The target is a nucleotidyltransferase family protein from the TACK group: MLKAVILAGGLGTRLRPYTFMVPKPMLPLGDKPILEHIVCWLSSNGIKDIIIATGYLAHIIEDYFGNGTVVSPDVSIKYVRSAKPLSQGGQLKTVEKVIGKEPFIVTYGDVITDLDLKPLIKFHSEKRGLATLVARKLTTTSRFGVLHIDSDFSLKEWEEKPKTEALVNAGIYIFEPRIFNYIPENQVVSMDKVFQEAMARDERAYVYVSNANFIDIGDTNSYRMAVNEYTKRLGGV

Our starting nanobody, numbered sequentially along its chain, is: EVQLVESGGGVVQPGGSLRLSCVASRITYDLNMMAWYRQTPGNQRDWLATILGEVITVYADSVKGRFTVSRDNAKNTVYLQMNSLRPEDTALYYCRDRKYRYWGQGTLVTVSS

Structure prediction before any mutation:
Amino acid sequence: MLKAVILAGGLGTRLRPYTFMVPKPMLPLGDKPILEHIVCWLSSNGIKDIIIATGYLAHIIEDYFGNGTVVSPDVSIKYVRSAKPLSQGGQLKTVEKVIGKEPFIVTYGDVITDLDLKPLIKFHSEKRGLATLVARKLTTTSRFGVLHIDSDFSLKEWEEKPKTEALVNAGIYIFEPRIFNYIPENQVVSMDKVFQEAMARDERAYVYVSNANFIDIGDTNSYRMAVNEYTKRLGGV
Amino acid sequence: EVQLVESGGGVVQPGGSLRLSCVASRITYDLNMMAWYRQTPGNQRDWLATILGEVITVYADSVKGRFTVSRDNAKNTVYLQMNSLRPEDTALYYCRDRKYRYWGQGTLVTVSS
Repeated sequence: MLKAVILAGGLGTRLRPYTFMVPKPMLPLGDKPILEHIVCWLSSNGIKDIIIATGYLAHIIEDYFGNGTVVSPDVSIKYVRSAKPLSQGGQLKTVEKVIGKEPFIVTYGDVITDLDLKPLIKFHSEKRGLATLVARKLTTTSRFGVLHIDSDFSLKEWEEKPKTEALVNAGIYIFEPRIFNYIPENQVVSMDKVFQEAMARDERAYVYVSNANFIDIGDTNSYRMAVNEYTKRLGGV
Repeated sequence: EVQLVESGGGVVQPGGSLRLSCVASRITYDLNMMAWYRQTPGNQRDWLATILGEVITVYADSVKGRFTVSRDNAKNTVYLQMNSLRPEDTALYYCRDRKYRYWGQGTLVTVSS
């Protein structure tokens, strides 16, 4: 059975003043905390062993969820506290001692999704890489014409309001436990840096492209937008 | 064990106001999350408003701008101030502590034209 790690230790500075008194994952979205939506999503996908990496105001999270049975009788929640902010990669390292030898899921404490984990787990097992990252497509349209020129500065082509697509990180991962070999202990390390280090050492990471819904709550505007989306009867994601 | 008692319901004309109260037997953790719901016959309970601590509030679209949730920790009481009431606001109103998840008897609000 796969374990899941929720990275929930950040200061939430971009959500101040809300986060002066509460950790960001405990902000309400409808009638329950953001973090409860995430735990429910994991549970609905059959993930019953959950580790929450906590930091800022950890006691508020721990008092609310206890051992996890408040969410579902078969859910087990354990906590790993960090004393200081470590960013996503640094916080991931703090759970090393409670992760066994099996692949495990990692998600951020501020992303709401309806992603189906079963195909993601299958994809990871078939690719046999160090990690699988979930990505979503982001399409943007330029509001300007894009000009292409030759080396003599002559106009070659005019693209009027072109569309571009990018694959953007959704903040959900499957890792093999050897990922911890690429993360120093007790240091501030962002997740992109973890992947850069691993790939520099010849590890392979694969991207799982998903059309699932994702709501990322990173600042006051995105929180207001998430609340508005929820209140339009979307009921979580 | 936490017991919640809703009160303050009654009959009011459209456009009127009521303030509902929810008294808790105790508050048992530092920052509890309290929510208001309503239910009409034959339907599921609808979420209306949530308060975390004293100042963090969110509202359903159907009541935003008309309803205000607040609390008085010295009295272990959460309030729902309902203004500009409409006939469709007629329902049984409940409060709930999100951690303990008990339902009380509710308090009936009737908006009659």

Nothing here was measured; all structures and binding effects are computed predictions.

Our first candidate changes the binder's Met33 to Phe, Leu52 to Ile and Glu54 to Lys. It is a comparable predicted binder, so the start remains our baseline. In CDR1, Phe33 trades the target's Pro28, Lys32 and Pro33 for Met26 and Tyr64. In CDR2, Ile52 keeps target Pro28 but loses Val22, while position 54 stays unengaged.

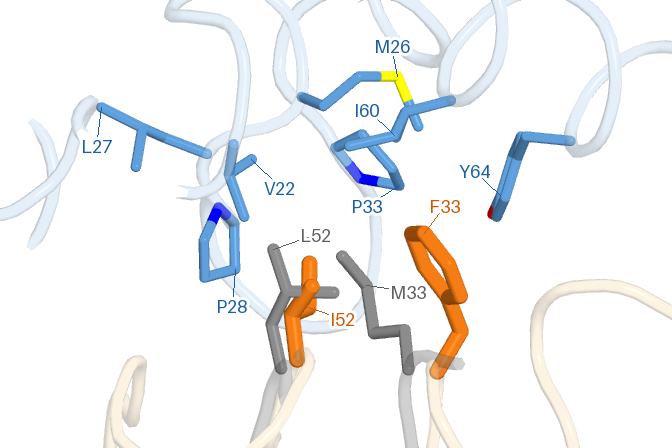
Met33 to Phe and Leu52 to Ile appear with old side chains gray, new ones orange, and target residues, including Pro28 and Tyr64, blue. Here and below, any dashes link polar atoms that lie close in one sampled model; the description keeps to bonds found in a majority of the models.

Replacing Thr50 with Met and Leu52 with Phe, both in CDR2, gives a far poorer predicted binder. Thr50 hydrogen-bonds to the backbone of target Gly30, and Leu52 rests against target Val22 and Pro28. The candidate cannot be placed reliably; perhaps the added bulk crowds this loop.

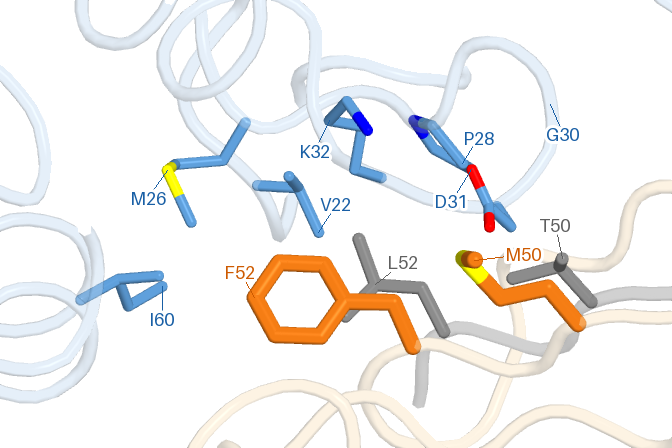
Thr50 to Met and Leu52 to Phe are shown with target Val22, Pro28 and Gly30.

Thr50 to Asp alone makes a much poorer predicted binder, with no dependable placement. A plausible reason is that it buries a negative charge near target Asp31.

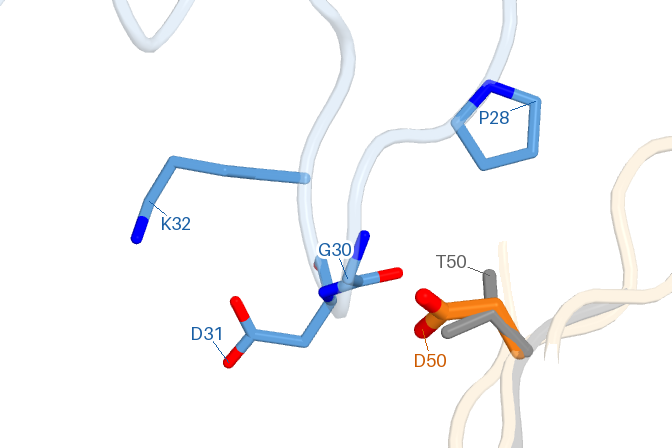
Thr50 to Asp is laid onto the baseline's pose, beside target Gly30 and Asp31.

Now take Ala35 to His in CDR1, with Leu52 to Ile. This is a far poorer predicted binder, and its position on the target is uncertain. Ala35 only grazes target Asp31, and histidine may not fit there.

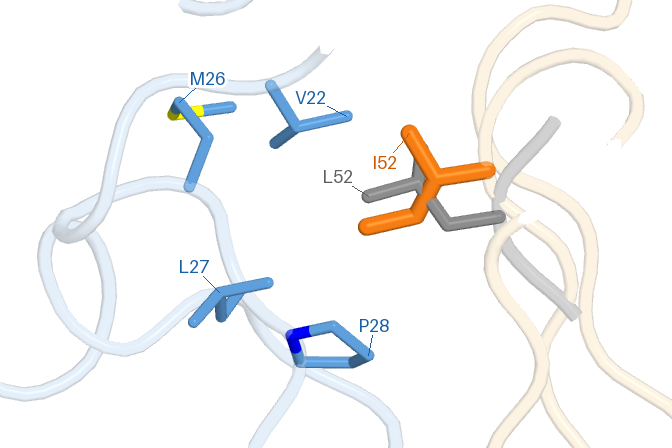
Leu52 to Ile is drawn with target Val22, Met26 and Pro28.

Pair Asp30 to Gly in CDR1 with Leu52 to Ile, and we have a similar predicted binder. Glycine removes a negative charge near target Asp63, which gains a salt bridge to binder Lys99. Ile52 keeps leucine's partners, but binder Leu31 loses target Val22. The baseline stays.

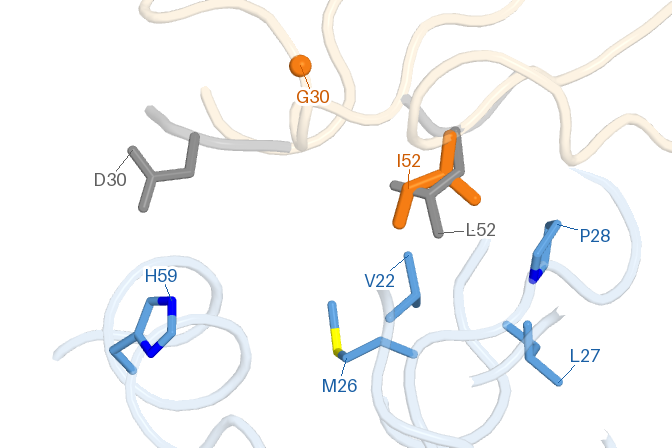
Asp30 to Gly and Leu52 to Ile appear with target Val22, Pro28 and His59.

Asp30 to Glu, Ile56 to Leu and Lys99 to Arg together yield an equivalent predicted binder, which we leave aside. The repulsion with target Asp63 disappears, but so does CDR3's hydrogen bond to that residue's backbone. In CDR2, Leu56 loses target Val22 and Leu27. These effects may offset each other.

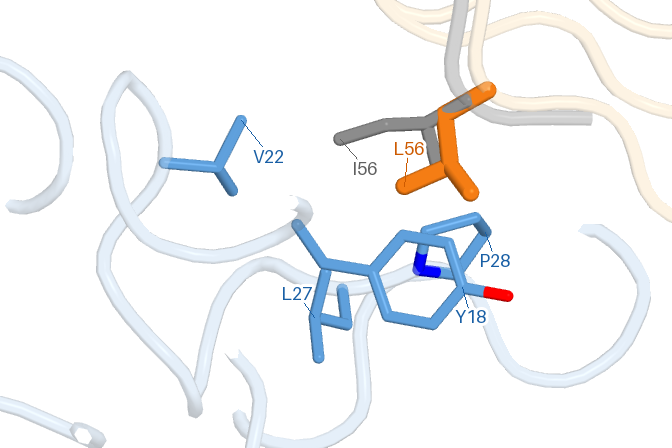
Ile56 to Leu is shown among target Tyr18, Val22, Leu27 and Pro28.

Next come Tyr29 to Leu and Met33 to Phe in CDR1, with Arg96 to Ile in CDR3. This candidate is a better predicted binder and becomes the baseline. Here Phe33 keeps the target's Pro28, Lys32 and Pro33 while adding Asp31 and Tyr64, suggesting that a broad ring covers this patch well. Positions 29 and 96 make no lasting contact before or after. Still, Phe33 brought no gain in different company, so we cannot credit it alone.

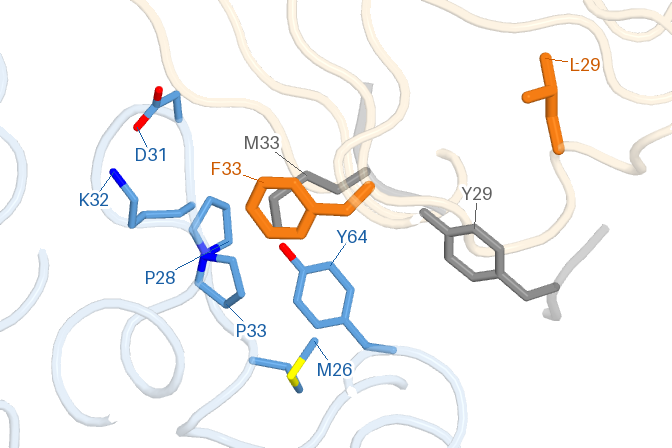
Met33 to Phe and Tyr29 to Leu appear with target Pro28, Asp31, Pro33 and Tyr64.

What about Leu52 to Ile by itself? It gives a better predicted binder, and we carry it forward. On this baseline, leucine packs only against target Val22; isoleucine also reaches Pro28, and binder Ile56 regains target Tyr18. Branching nearer the backbone seems to suit this hydrophobic patch, at least in this background.

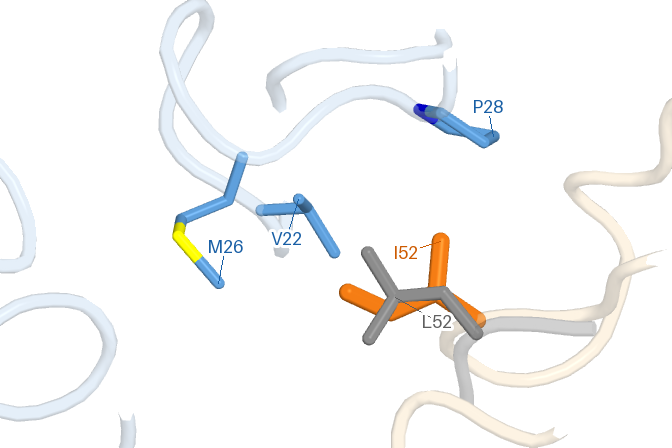
Leu52 to Ile sits beside target Val22, Met26 and Pro28.

With Leu31 to Asp and Phe33 to Leu, the candidate is a far poorer predicted binder. Leu33 retains only target Pro33, and binder Arg98 loses a salt bridge to target Asp31. The new aspartate finds no partner. Losing the ring's coverage is a likely cause, though the added charge may contribute.

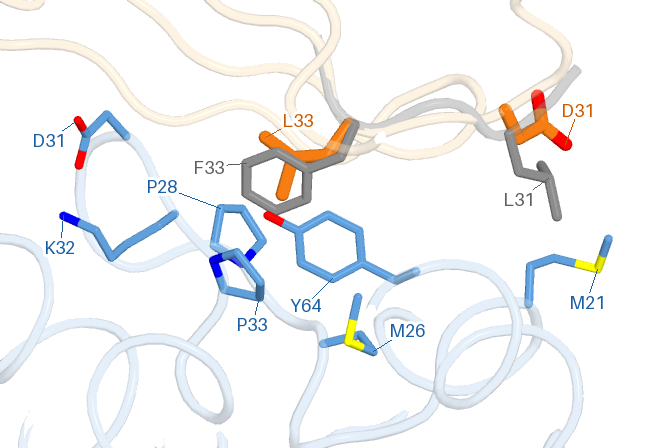
Phe33 to Leu and Leu31 to Asp are drawn with target Met21, Pro28, Pro33 and Tyr64.

Leu31 to Asn with Thr50 to Ser produces a better predicted binder, our new baseline. Leu31 only skims target Met21 and Ile60, so little packing is sacrificed. Ser50 gives up threonine's contact with target Pro28 but keeps the hydrogen bond to Gly30, and binder Ile52 now reaches target Met26. Dropping a methyl group may let CDR2 settle more closely.

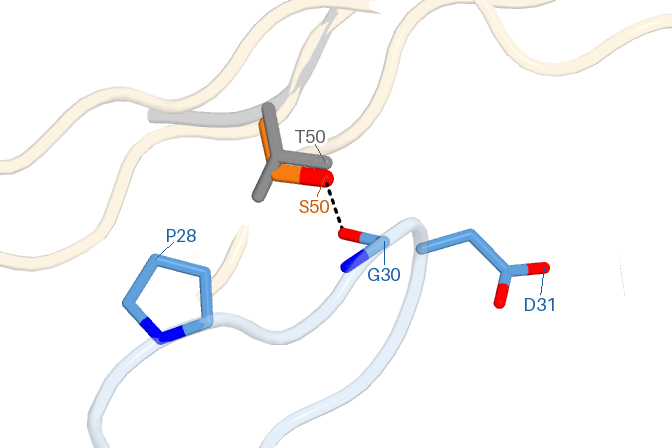
Thr50 to Ser is shown against target Pro28, Gly30 and Asp31.

Changing Phe33 to Met, Ser50 to Thr and Ile52 to Leu restores the starting residues there. The result is a poorer predicted binder. Position 33 loses target Asp31 and Tyr64, position 52 loses target Met26, and binder Ile56 loses target Val22. That supports Phe33, Ser50 and Ile52 as a group.

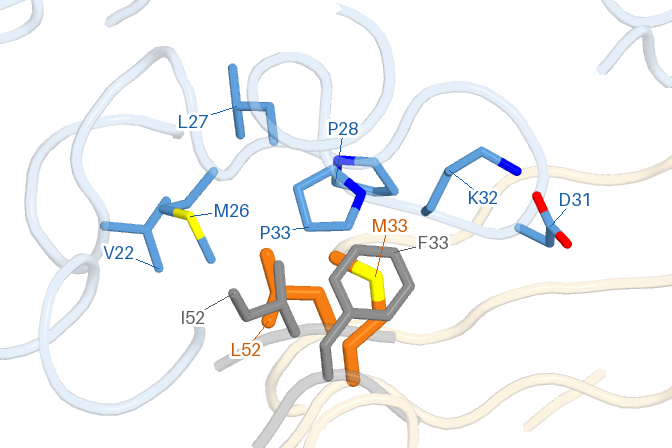
Phe33 to Met and Ile52 to Leu appear with target Val22, Met26, Pro28 and Asp31.

Asp30 to Gly with Glu54 to Lys is about as good a predicted binder as the baseline, which stands. Neither position holds the target before or after, and a new contact between binder Val58 and target Gly30 brings no evident benefit.

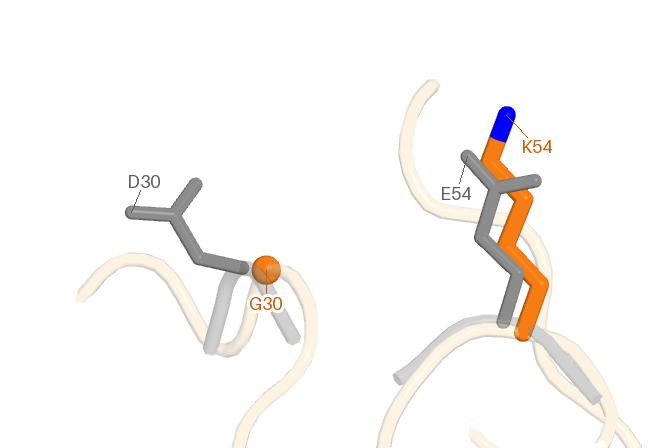
Asp30 to Gly and Glu54 to Lys have no target residue near enough to draw.

Now consider Phe33 to Tyr, Ile52 to Val and Arg98 to Lys. We get a much poorer predicted binder. Tyr33 gains a hydrogen bond to the backbone of target Lys32 but loses Asp31, and the shorter Val52 keeps only target Pro28. In CDR3, Lys98 preserves the charge yet lacks arginine's salt bridges to target Asp31 and Glu36, perhaps because its smaller tip cannot span them. Any of these losses could matter.

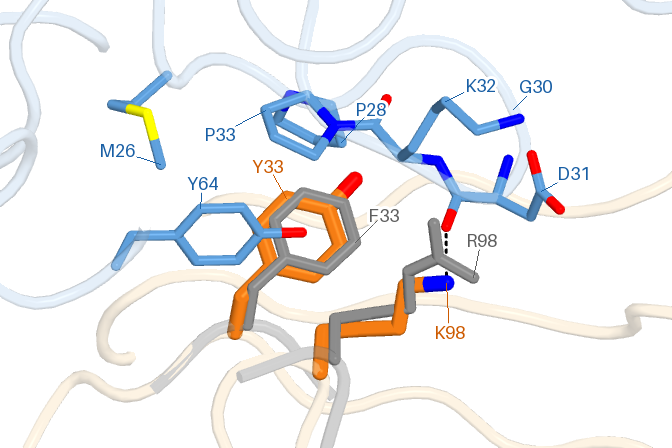
Phe33 to Tyr and Arg98 to Lys are shown with target Asp31, Lys32 and Tyr64.

Gly53 to Asn and Tyr59 to His in CDR2, plus Arg98 to Ile, make a far poorer predicted binder that cannot be placed with confidence. Gly53 and Tyr59 merely brush the target. Suspicion falls on position 98, since isoleucine cannot form salt bridges, but that replacement is not isolated.

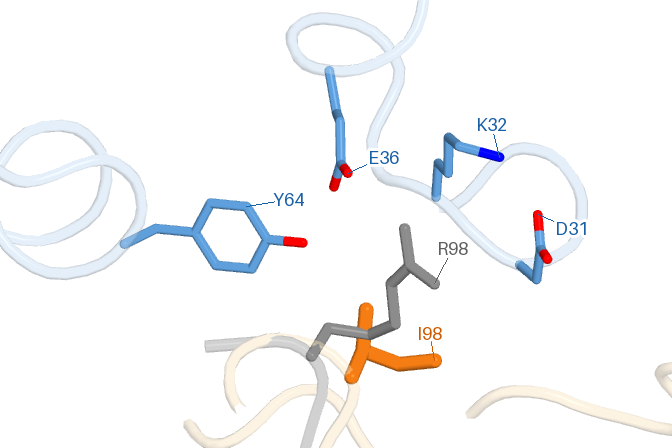
Arg98 to Ile is drawn with target Asp31, Lys32, Glu36 and Tyr64.

Combining Ser50 to Thr with Val58 to Thr gives a poorer predicted binder. The contacts do not explain why: Thr50 keeps its hydrogen bond and adds target Pro28, while Thr58 still meets target Pro28 and Val227. A hydroxyl may be unwelcome between those nonpolar partners.

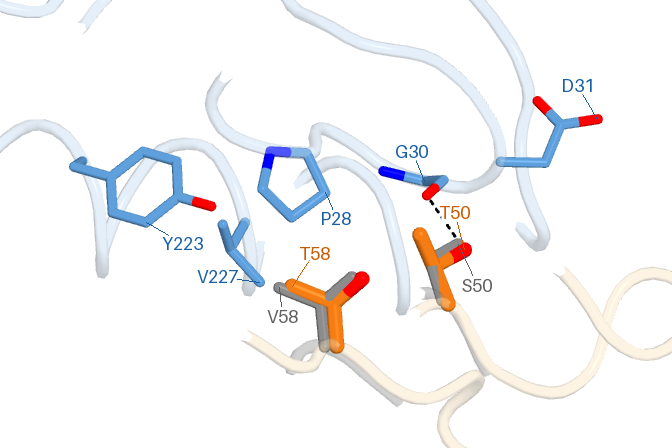
Val58 to Thr and Ser50 to Thr appear with target Pro28, Gly30 and Val227.

Glu54 to Lys alone is neither a better nor a poorer predicted binder, and the baseline holds. Neither side chain engages the target, which probably explains why reversing the charge matters so little.

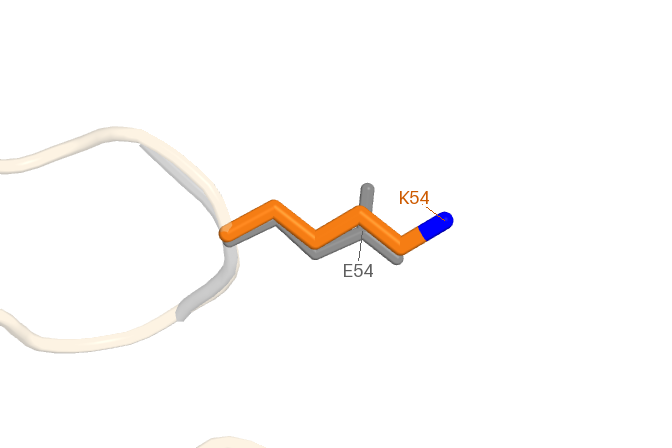
Glu54 to Lys is shown with no target residue close enough to include.

The best design therefore carries Tyr29 to Leu, Leu31 to Asn, Met33 to Phe, Thr50 to Ser, Leu52 to Ile and Arg96 to Ile. It is a far better predicted binder than the start, with a confidently modelled interface.

Its sequence is: EVQLVESGGGVVQPGGSLRLSCVASRITLDNNFMAWYRQTPGNQRDWLASIIGEVITVYADSVKGRFTVSRDNAKNTVYLQMNSLRPEDTALYYCIDRKYRYWGQGTLVTVSS

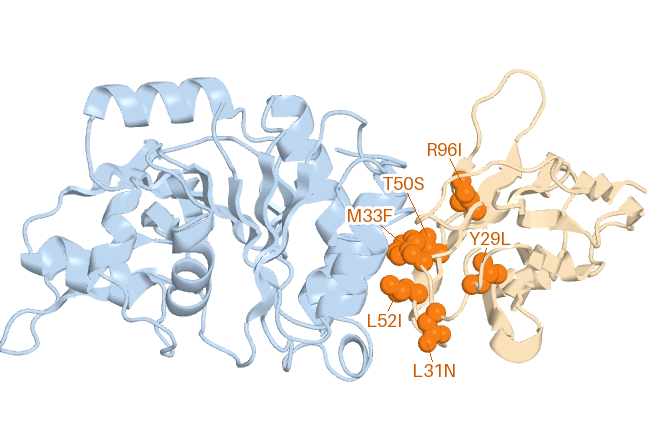
The final complex shows the target pale blue and the binder pale orange, with replaced side chains as orange spheres.

So what does this target want? The predictions favor a close fit around its loop from Pro28 to Pro33. On the binder, that means phenylalanine at 33, a small, neutral hydrogen-bonding residue at 50, and branched hydrophobic side chains at 52, 56 and 58. They also favor keeping Arg98, which pairs with target Asp31 and Glu36. Binder Arg101 and the framework's Tyr37, Trp47 and Asp61 supply further modelled contacts, though none was varied.

The predictions argue against bulk or negative charge at 50, and against combinations that enlarge 35, remove the ring at 33, replace Arg98 or make 58 polar. Charge at binder positions 30 and 54 appears to matter little.